Nanobody substitutions against YffB

The starting design is a 125-residue nanobody that meets its target, protein YffB from Pseudomonadota, mainly through its CDR3 loop. All structures and binding effects here come from a prediction model, not from laboratory tests.

Target sequence: MSVTLYGIKNCSTMKKAFDWCEERGIEYAFHDYQKLGVPRERLVLWCQAVGWKTLVNTKGTTYRKLSPEQQEITTQSKAVALMLEYPSLIKRPVVEAEGQLLVGFDPALFASFVK

Starting nanobody, numbered sequentially rather than by an antibody scheme: QVQLQESGGGLVQAGGSLRLSCAASGHTSDIKLSGWFRQAPGKEREFVGAIFFRRNRTSYADSVKDRFTISRDNAKNTVYLEMNNLKPEDTAVYYCAADDVNDRDYTIPKIYDYWGQGTQVTVSS

Predicted complex (target, then binder):
């Protein structure tokens, strides 16, 4: 089983996801946006699969610091542009396993998804 | 935050042995993975081996398998590379690396946050 976690390493939610996998012997690759950049083509595919509203974190500090114009996200194109510029706007983790996609960390959902 | 320091390099004849040390200092409690890499002049840094701290699981490049052994002393925050039956082609600067994530892509240098300065190993024929 091939699991990839996408996100930012210094994040409590990401640490929980890493620990959860490791405690259960689940091997994963980690795509760190700060080291490797946000993968634009994958980001577009994620938006197509689950919708950009599912991916954009509007409840965090990064969103609150955006200008009023930036906060008005009405298209996928604008959402993608903002998430490329501010990776912290992408809800984390984004999890890919066996062609399936999960956004966020919920232990119950995570367990059913990776098994 | 984390500093790594290699030691134990030097000149050795083919067939000989060396033990390299990688001492970690600073904020070391979150390290989960350590790797050894080497770089000969004019070549890219290549994977040698890694140790995952959870169960001390190790993995090695094919070229050093059965000749090199990685171990660690948790009390000293030190990882070792024991190199046996050394060959001239093992000549390189050896680097230790460490990371806070048990990444499946551990053979790729880019995933490691922390690096030592390197220690020279020279194997004469």
């Amino acid at each position: 089983m091939s699991v990839t976690l996408y996100g930012i390493k210094n994040c409590s939610t990401m640490k929980k996801a890493f620990d959860w996998c490791e405690e259960r012997g689940i091997e994963y690759a980690f795509h760190d946006y700060q080291k490797l950049g946000v993968p634009r083509e994958r980001l577009v595919l994620w938006c197509q699969a689950v919708g950009w509203k599912t991916l954009v974190n509007t409840k965090g500090t990064t969103y609150r610091k955006l200008s009023p114009e930036q906060q008005e996200i009405t298209t996928q194109s604008k959402a993608v542009a903002l998430m490329l510029e501010y990776p912290s706007l992408i809800k984390r983790p984004v999890v890919e396993a066996e062609g399936q996609l999960l956004v966020g960390f919920d232990p119950a959902l995570f367990a059913s998804f990776v098994k | 935050q984390v500093q790594l320091q290699e030691s134990g390099g030097g000149l050795v004849q083919a067939g000989g042995s060396l033990r390299l040390s990688c001492a970690a200092s600073g904020h070391t409690s979150d390290i989960k993975l350590s790797g050894w890499f080497r770089q000969a002049p004019g070549k890219e840094r290549e994977f040698v081996g890694a140790i995952f701290f959870r169960r001390n699981r190790t993995s090695y490049a094919d070229s050093v398998k059965d000749r090199f052994t990685i171990s660690r002393d948790n009390a000293k925050n030190t990882v070792y590379l024991e190199m046996n039956n050394l060959k001239p082609e093992d000549t390189a600067v050896y680097y230790c690396a460490a990371d806070d994530v048990n990444d499946r892509d551990y053979t790729i240098p880019k995933i490691y946050d922390y690096w030592g300065q390197g220690t020279q190993v020279t194997v004469s024929s």

CDR3 lies along the target strand holding Tyr28, Ala29 and Phe30 and reaches Phe18 and Glu22 on a helix. The binder's Asp99 and Asp113 form salt bridges with target Lys9 and Lys35, while its CDR1 residue Lys32 pairs with target Asp19 and Glu22. Each trial alters the incumbent, the best design so far, and every substitution is in the binder.

1. What does p.Val101Glu + p.Asn102Lys do, given that Val101 nestles against target Lys9, Phe18, Tyr28 and Phe30, and Asn102 hydrogen-bonds to Glu22 and Tyr28? The pair is predicted to be severely damaging, and no reliable complex emerges. Placing a charge among aromatic rings may be costly, but neither substitution is tested alone.

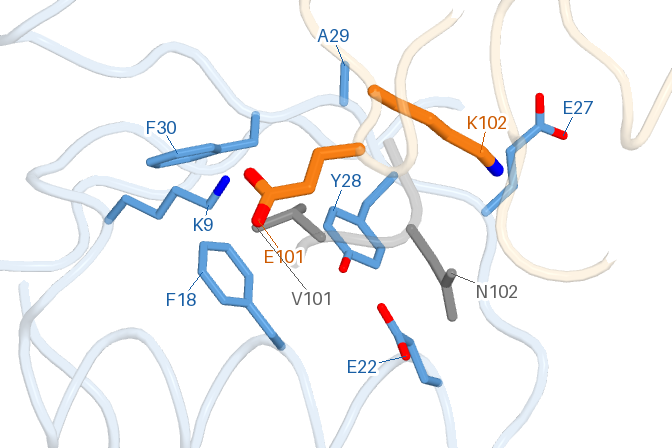
p.Val101Glu + p.Asn102Lys near target Lys9, Phe18, Glu22, Tyr28 and Phe30, with old side chains gray, new ones orange and target residues blue. Only one of the repeated predictions is pictured each time, with dashes for its possible hydrogen bonds; the description keeps to bonds found in a majority of the models.

2. Binder Asp105 only grazes target Ala29, so how does p.Asp105Tyr fare? Predicted affinity decreases. The ring reaches Ala29, Phe30, His31 and Leu36, but binder Asn102 loses its hydrogen bond to Glu22, which may offset the added contact.

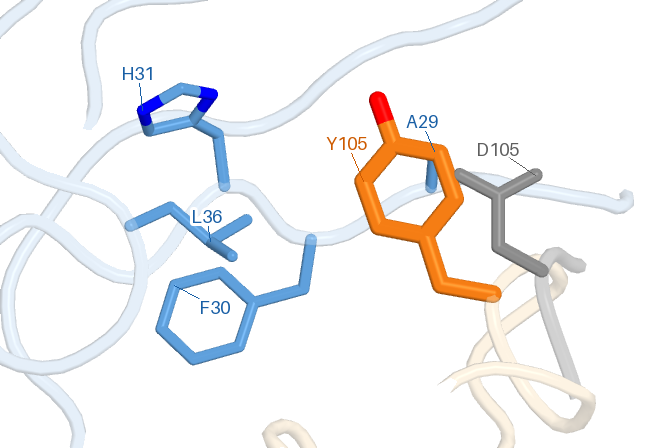
p.Asp105Tyr with target Ala29, Phe30, His31 and Leu36.

3. In CDR1, Asp30 just brushes target Lys15. What follows from p.Asp30Glu? It is predicted to be tolerated, without gain, and is not kept. The longer acid finds no lasting partner, suggesting a peripheral position.

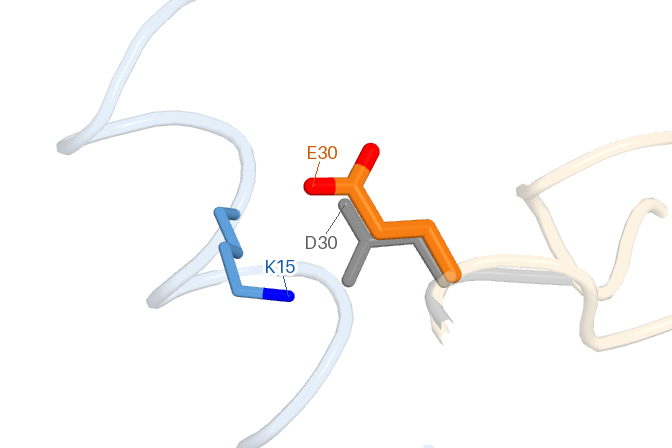
p.Asp30Glu with target Lys15.

4. How does p.Val101Leu affect the position facing target Lys9, Phe18, Tyr28 and Phe30? The variant is predicted to bind better and becomes the incumbent. Leucine contacts Lys9, Phe18 and Phe30, and its extra reach probably fills this largely nonpolar patch more snugly. Binder Asp100 also gains a salt bridge to Lys9, while Lys32 loses its bridge to Asp19.

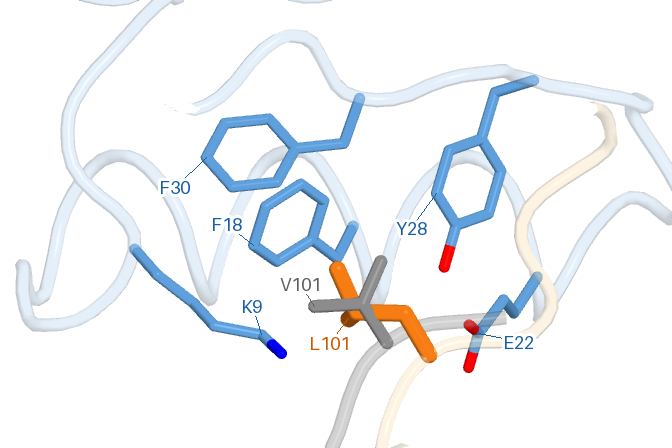
p.Val101Leu with target Lys9, Phe18, Tyr28 and Phe30.

5. Binder Asn102 now holds only a backbone hydrogen bond to target Tyr28. What comes of p.Asn102Ser? Predicted affinity increases, and serine is carried forward. Its backbone bonds to both Glu22 and Tyr28, and its hydroxyl bonds to Glu22. A small donor seems to fit well here, even though binder Lys32 gives up its salt bridge to Glu22.

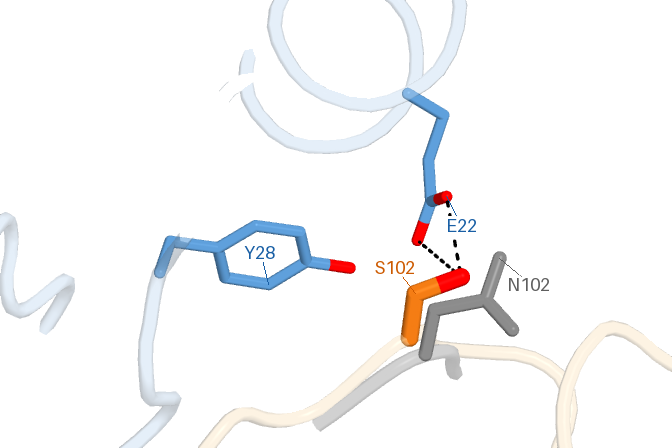
p.Asn102Ser with target Glu22 and Tyr28.

6. With Leu101 on the aromatic patch and Ser102 bonded to target Glu22 and Tyr28, what does p.Leu101Ile + p.Ser102Asn bring? This variant is predicted to bind worse. Isoleucine still meets Lys9, Phe18 and Phe30, but asparagine lacks the side-chain bond to Glu22. Undoing the previous substitution could explain the decline, so isoleucine's own effect is unclear.

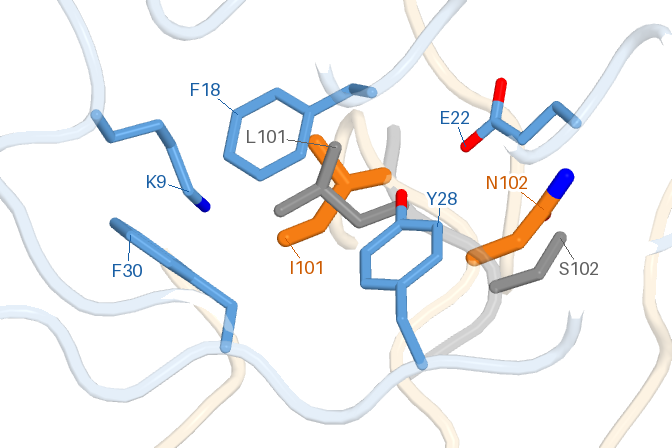
p.Leu101Ile + p.Ser102Asn with target Lys9, Phe18, Glu22, Tyr28 and Phe30.

7. Binder Arg104 lies along target Glu27, Tyr28 and Ala29 and hydrogen-bonds to Ser2, Thr4 and the Val3 backbone. What is the effect of p.Arg104Leu? It is predicted to be damaging. Leucine preserves the packing and the backbone pairing with Tyr28, so the likely cost is the loss of the bonds made by arginine's polar tip.

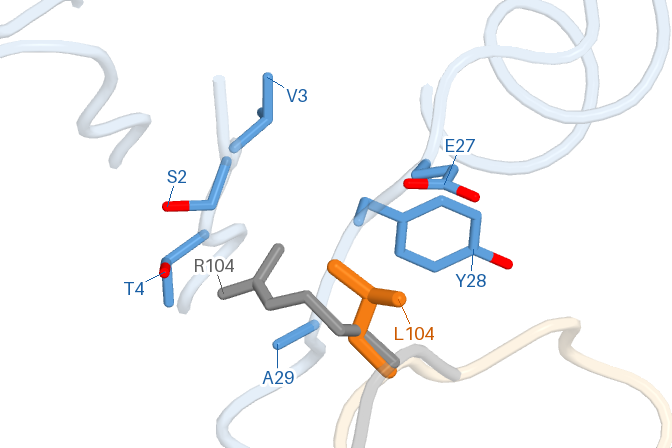
p.Arg104Leu with target Ser2, Val3, Thr4, Glu27, Tyr28 and Ala29.

8. What about p.Asp103Asn + p.Asp105Tyr, where Asp103 touches target Ala29 and bonds to the Phe30 backbone, and Asp105 skims Ala29? The pair is predicted to be advantageous, and both are kept. Asn103 retains the bond and adds packing against Phe30, while Tyr105 covers Ala29, Phe30, His31 and Leu36. Tyrosine was unfavorable in trial 2, so its value may depend on Asn103 or on the intervening changes at 101 and 102.

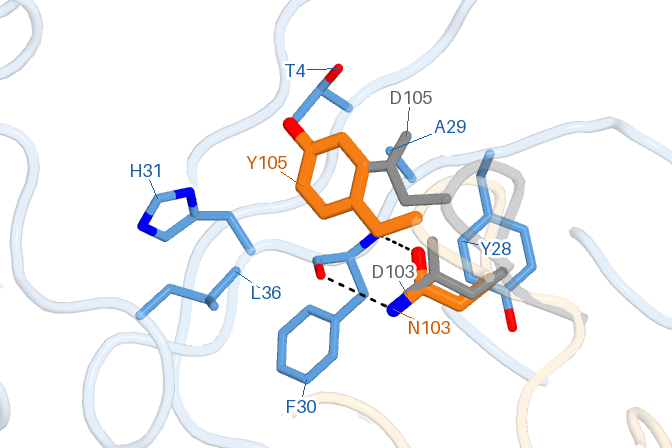
p.Asp103Asn + p.Asp105Tyr with target Ala29, Phe30, His31 and Leu36.

9. Binder Asn103 rests on target Ala29 and Phe30, bonding to the latter's backbone. How is p.Asn103Trp received? Predicted affinity decreases sharply, and the model finds no dependable placement. The bulky indole probably cannot fit where a short polar side chain meets the strand.

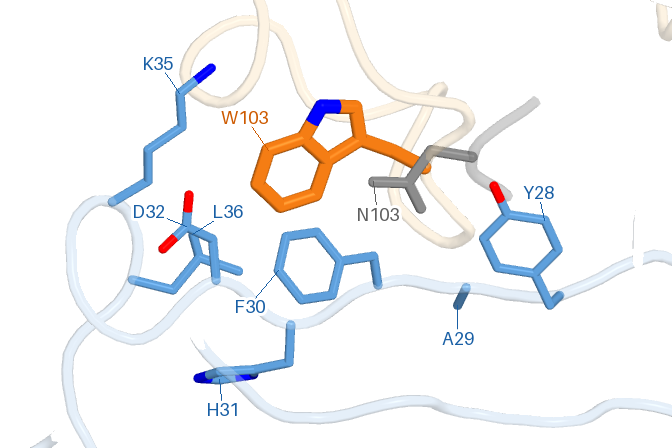
p.Asn103Trp with target residues including Ala29, Phe30 and His31.

10. What happens when p.Asp100Thr replaces an acid that forms a salt bridge with target Lys9? Predicted affinity is essentially unchanged, and the incumbent stays. Threonine makes only glancing contact with Lys9 and Glu22. The bridge may be redundant, since binder Asp99 and Asp113 also serve Lys9.

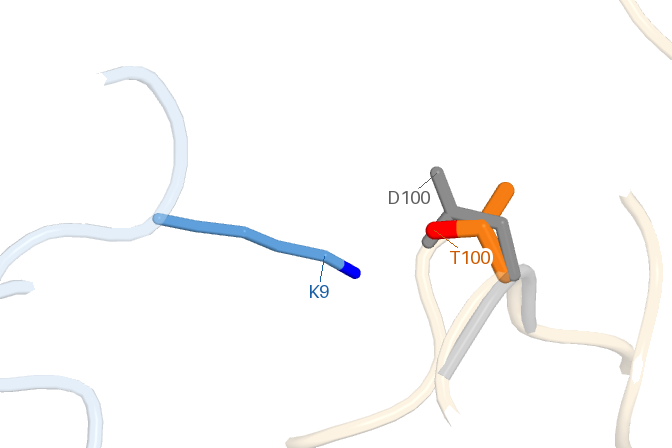
p.Asp100Thr with target Lys9.

11. Binder Asn103 sits on target Ala29 and Phe30, and Asp113 bridges Lys9 and Lys35. How does p.Asn103Asp + p.Asp113Asn compare? It is predicted to bind worse. Position 103 keeps its contacts, whereas Asn113 offers only a hydrogen bond to Lys35. The lost salt bridges are a plausible cause, though the two effects cannot be separated.

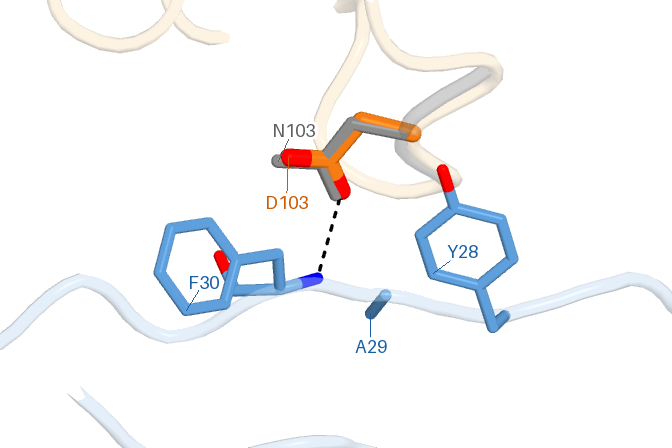
p.Asn103Asp with target Tyr28, Ala29 and Phe30.

12. Where does p.Tyr105Ser lead, given that the ring spans target Ala29, Phe30, His31 and Leu36? Predicted affinity decreases. Serine scarcely reaches Ala29 and Phe30, which suggests that the ring's broad contact does contribute in this incumbent.

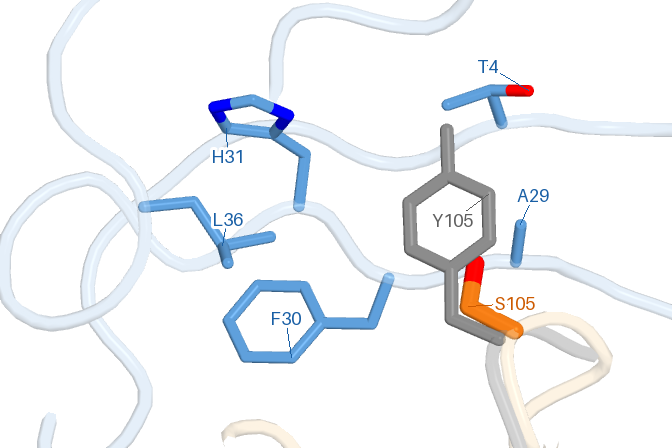
p.Tyr105Ser with target Ala29, Phe30, His31 and Leu36.

13. Binder Lys110 leans against target Leu36. What does p.Lys110Leu do there? It is predicted to be highly damaging. The nanobody shifts position, and the leucine has no stable target contact. Lysine's length or charge may matter, but its modest packing does not explain so large an effect.

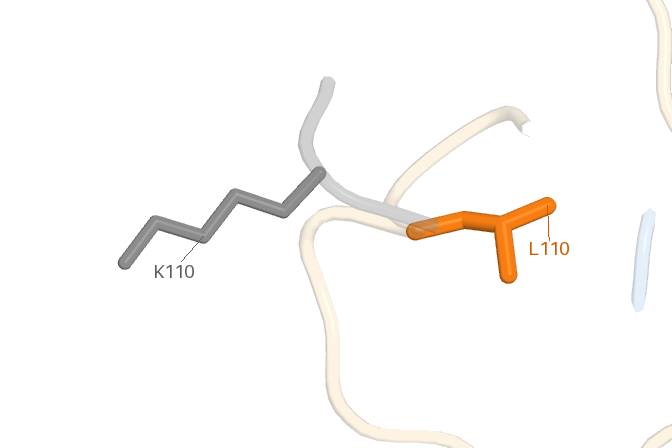
p.Lys110Leu, with the old binder laid onto the new pose and no target residue near enough to draw.

14. In CDR2, Arg54 bonds to the backbone of target Glu22 and touches Gly25, while Tyr112 in CDR3 lightly meets Lys35. What results from p.Arg54Tyr + p.Tyr112Phe? The variant is predicted to bind much worse, with no trustworthy pose. Losing arginine's hold near the helix end may contribute, but an effect of the missing hydroxyl at 112 cannot be excluded.

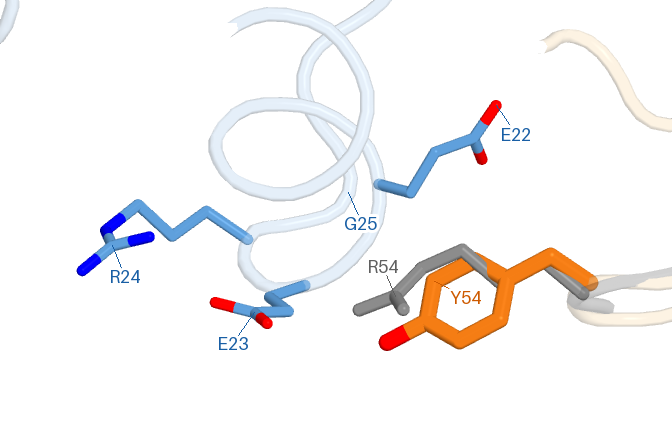
p.Arg54Tyr, laid onto the earlier design's pose, with target Glu22, Glu23, Arg24 and Gly25.

15. Both Arg54 and Ser102 hydrogen-bond to target Glu22, so how does p.Arg54Val + p.Ser102Arg perform? The combination is predicted to be damaging. Valine makes no sustained contact. Arg102 keeps the backbone bonds to Glu22 and Tyr28, but its side chain bonds to the backbone of Glu22 instead of the carboxylate. Either change could be responsible.

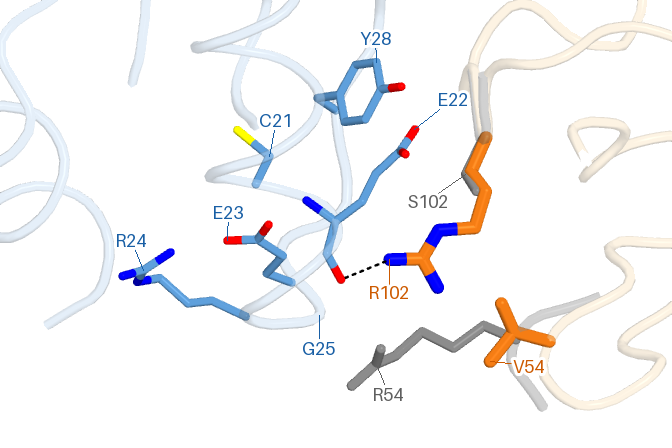
p.Arg54Val + p.Ser102Arg with target Glu22, Gly25 and Tyr28.

16. What does p.Leu101Val + p.Asp113Trp do to the contacts of Leu101 with target Lys9, Phe18 and Phe30, and of Asp113 with Lys9 and Lys35? Predicted affinity decreases greatly. Valine returns to its original contacts, while tryptophan lies against both lysines and bonds to target Asp32. Reversing the gain from trial 4 and removing the salt bridges probably both hurt.

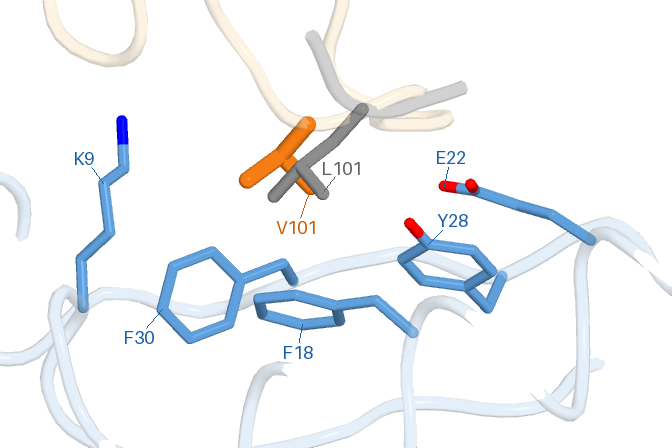
p.Leu101Val with target Lys9, Phe18, Tyr28 and Phe30.

17. Binder Asp113 pairs with target Lys9 and Lys35. What is expected of p.Asp113Arg alone? It is predicted to bind worse. Arginine hardly contacts Lys9, and binder Ile111 loses its backbone bond to Lys35. A positive charge is presumably a poor partner for these lysines.

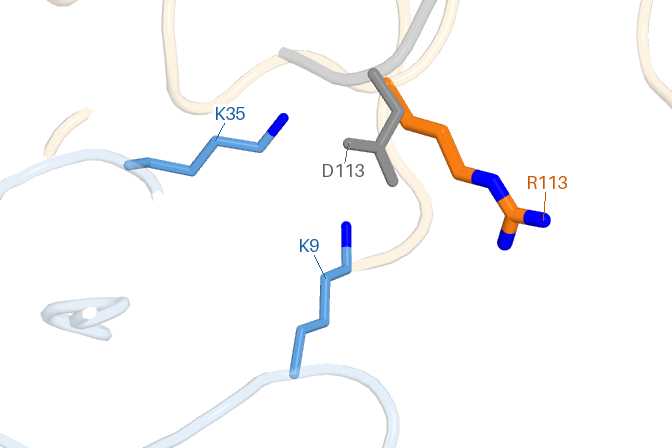
p.Asp113Arg with target Lys9 and Lys35.

18. How does p.Ser102Leu play out where the serine hydroxyl bonds to target Glu22? Predicted affinity decreases. Leucine keeps the backbone bonds to Glu22 and Tyr28 and presses against Glu22, but nonpolar contact apparently cannot replace the hydroxyl's bond.

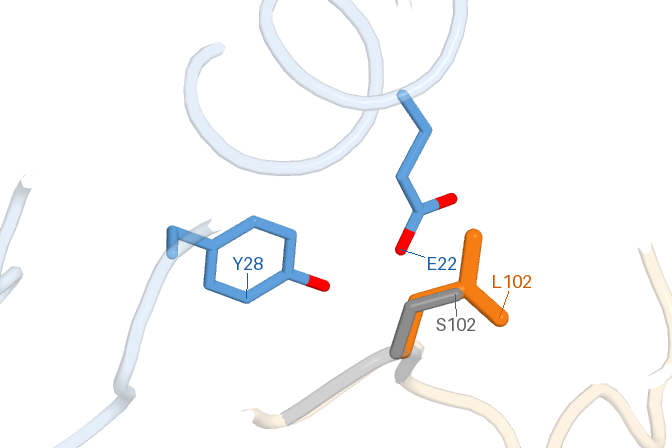
p.Ser102Leu with target Glu22 and Tyr28.

19. What does p.Asp100Ala do in place of the acid paired with target Lys9? It is predicted to be tolerated, with no clear change, and is not adopted. Alanine only brushes Glu22, and binder Ile111 loses its backbone bond to Lys35. As with threonine, the bridge from position 100 appears dispensable.

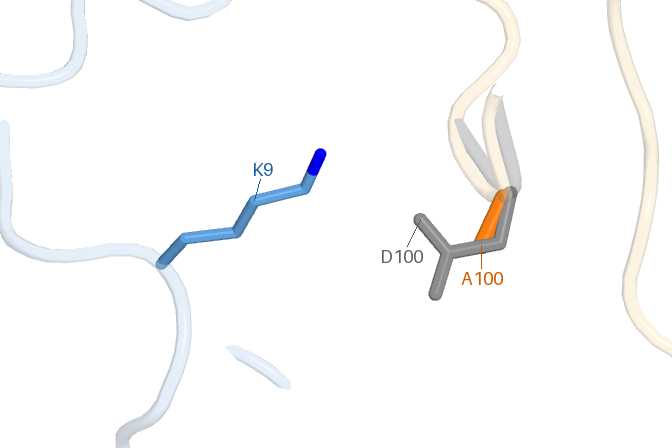
p.Asp100Ala with target Lys9.

The best design overall is the incumbent from trial 8, carrying p.Val101Leu + p.Asn102Ser + p.Asp103Asn + p.Asp105Tyr. It is predicted to bind far better than the start, with a confidently modelled interface.

Final sequence: QVQLQESGGGLVQAGGSLRLSCAASGHTSDIKLSGWFRQAPGKEREFVGAIFFRRNRTSYADSVKDRFTISRDNAKNTVYLEMNNLKPEDTAVYYCAADDLSNRYYTIPKIYDYWGQGTQVTVSS

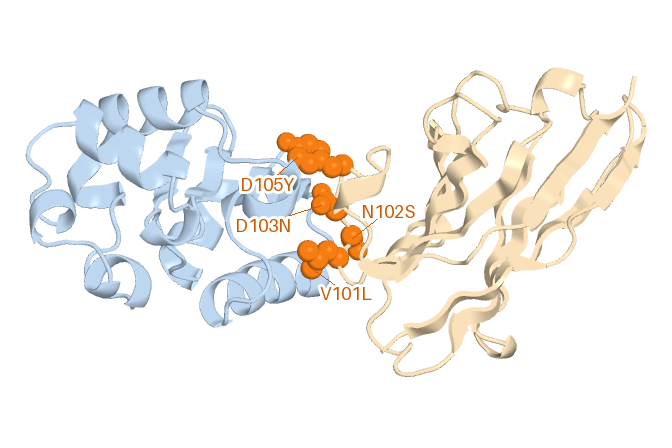
The whole final complex, with the target pale blue, the binder pale orange and side chains that differ from the start as orange spheres.

Against YffB, the predictions favor an interface carried by binder positions 101 to 105. They favor leucine at 101 against target Phe18 and Phe30, a small hydroxyl at 102 for Glu22, a compact polar residue at 103 for the Phe30 backbone, and arginine at 104 reaching Ser2 and Val3. With those neighbors in place, tyrosine at 105 usefully covers Ala29, Phe30, His31 and Leu36.

Around this core, they favor an acid at 113 facing target Lys9 and Lys35, the lysine at 110 beside Leu36, and probably Arg54, which is only ever replaced alongside another residue. Binder positions 30 and 100 accept the substitutions tried. The predictions argue against great bulk at 103, a positive charge at 113, leucine at 102, 104 or 110 and, less certainly, a charge at 101.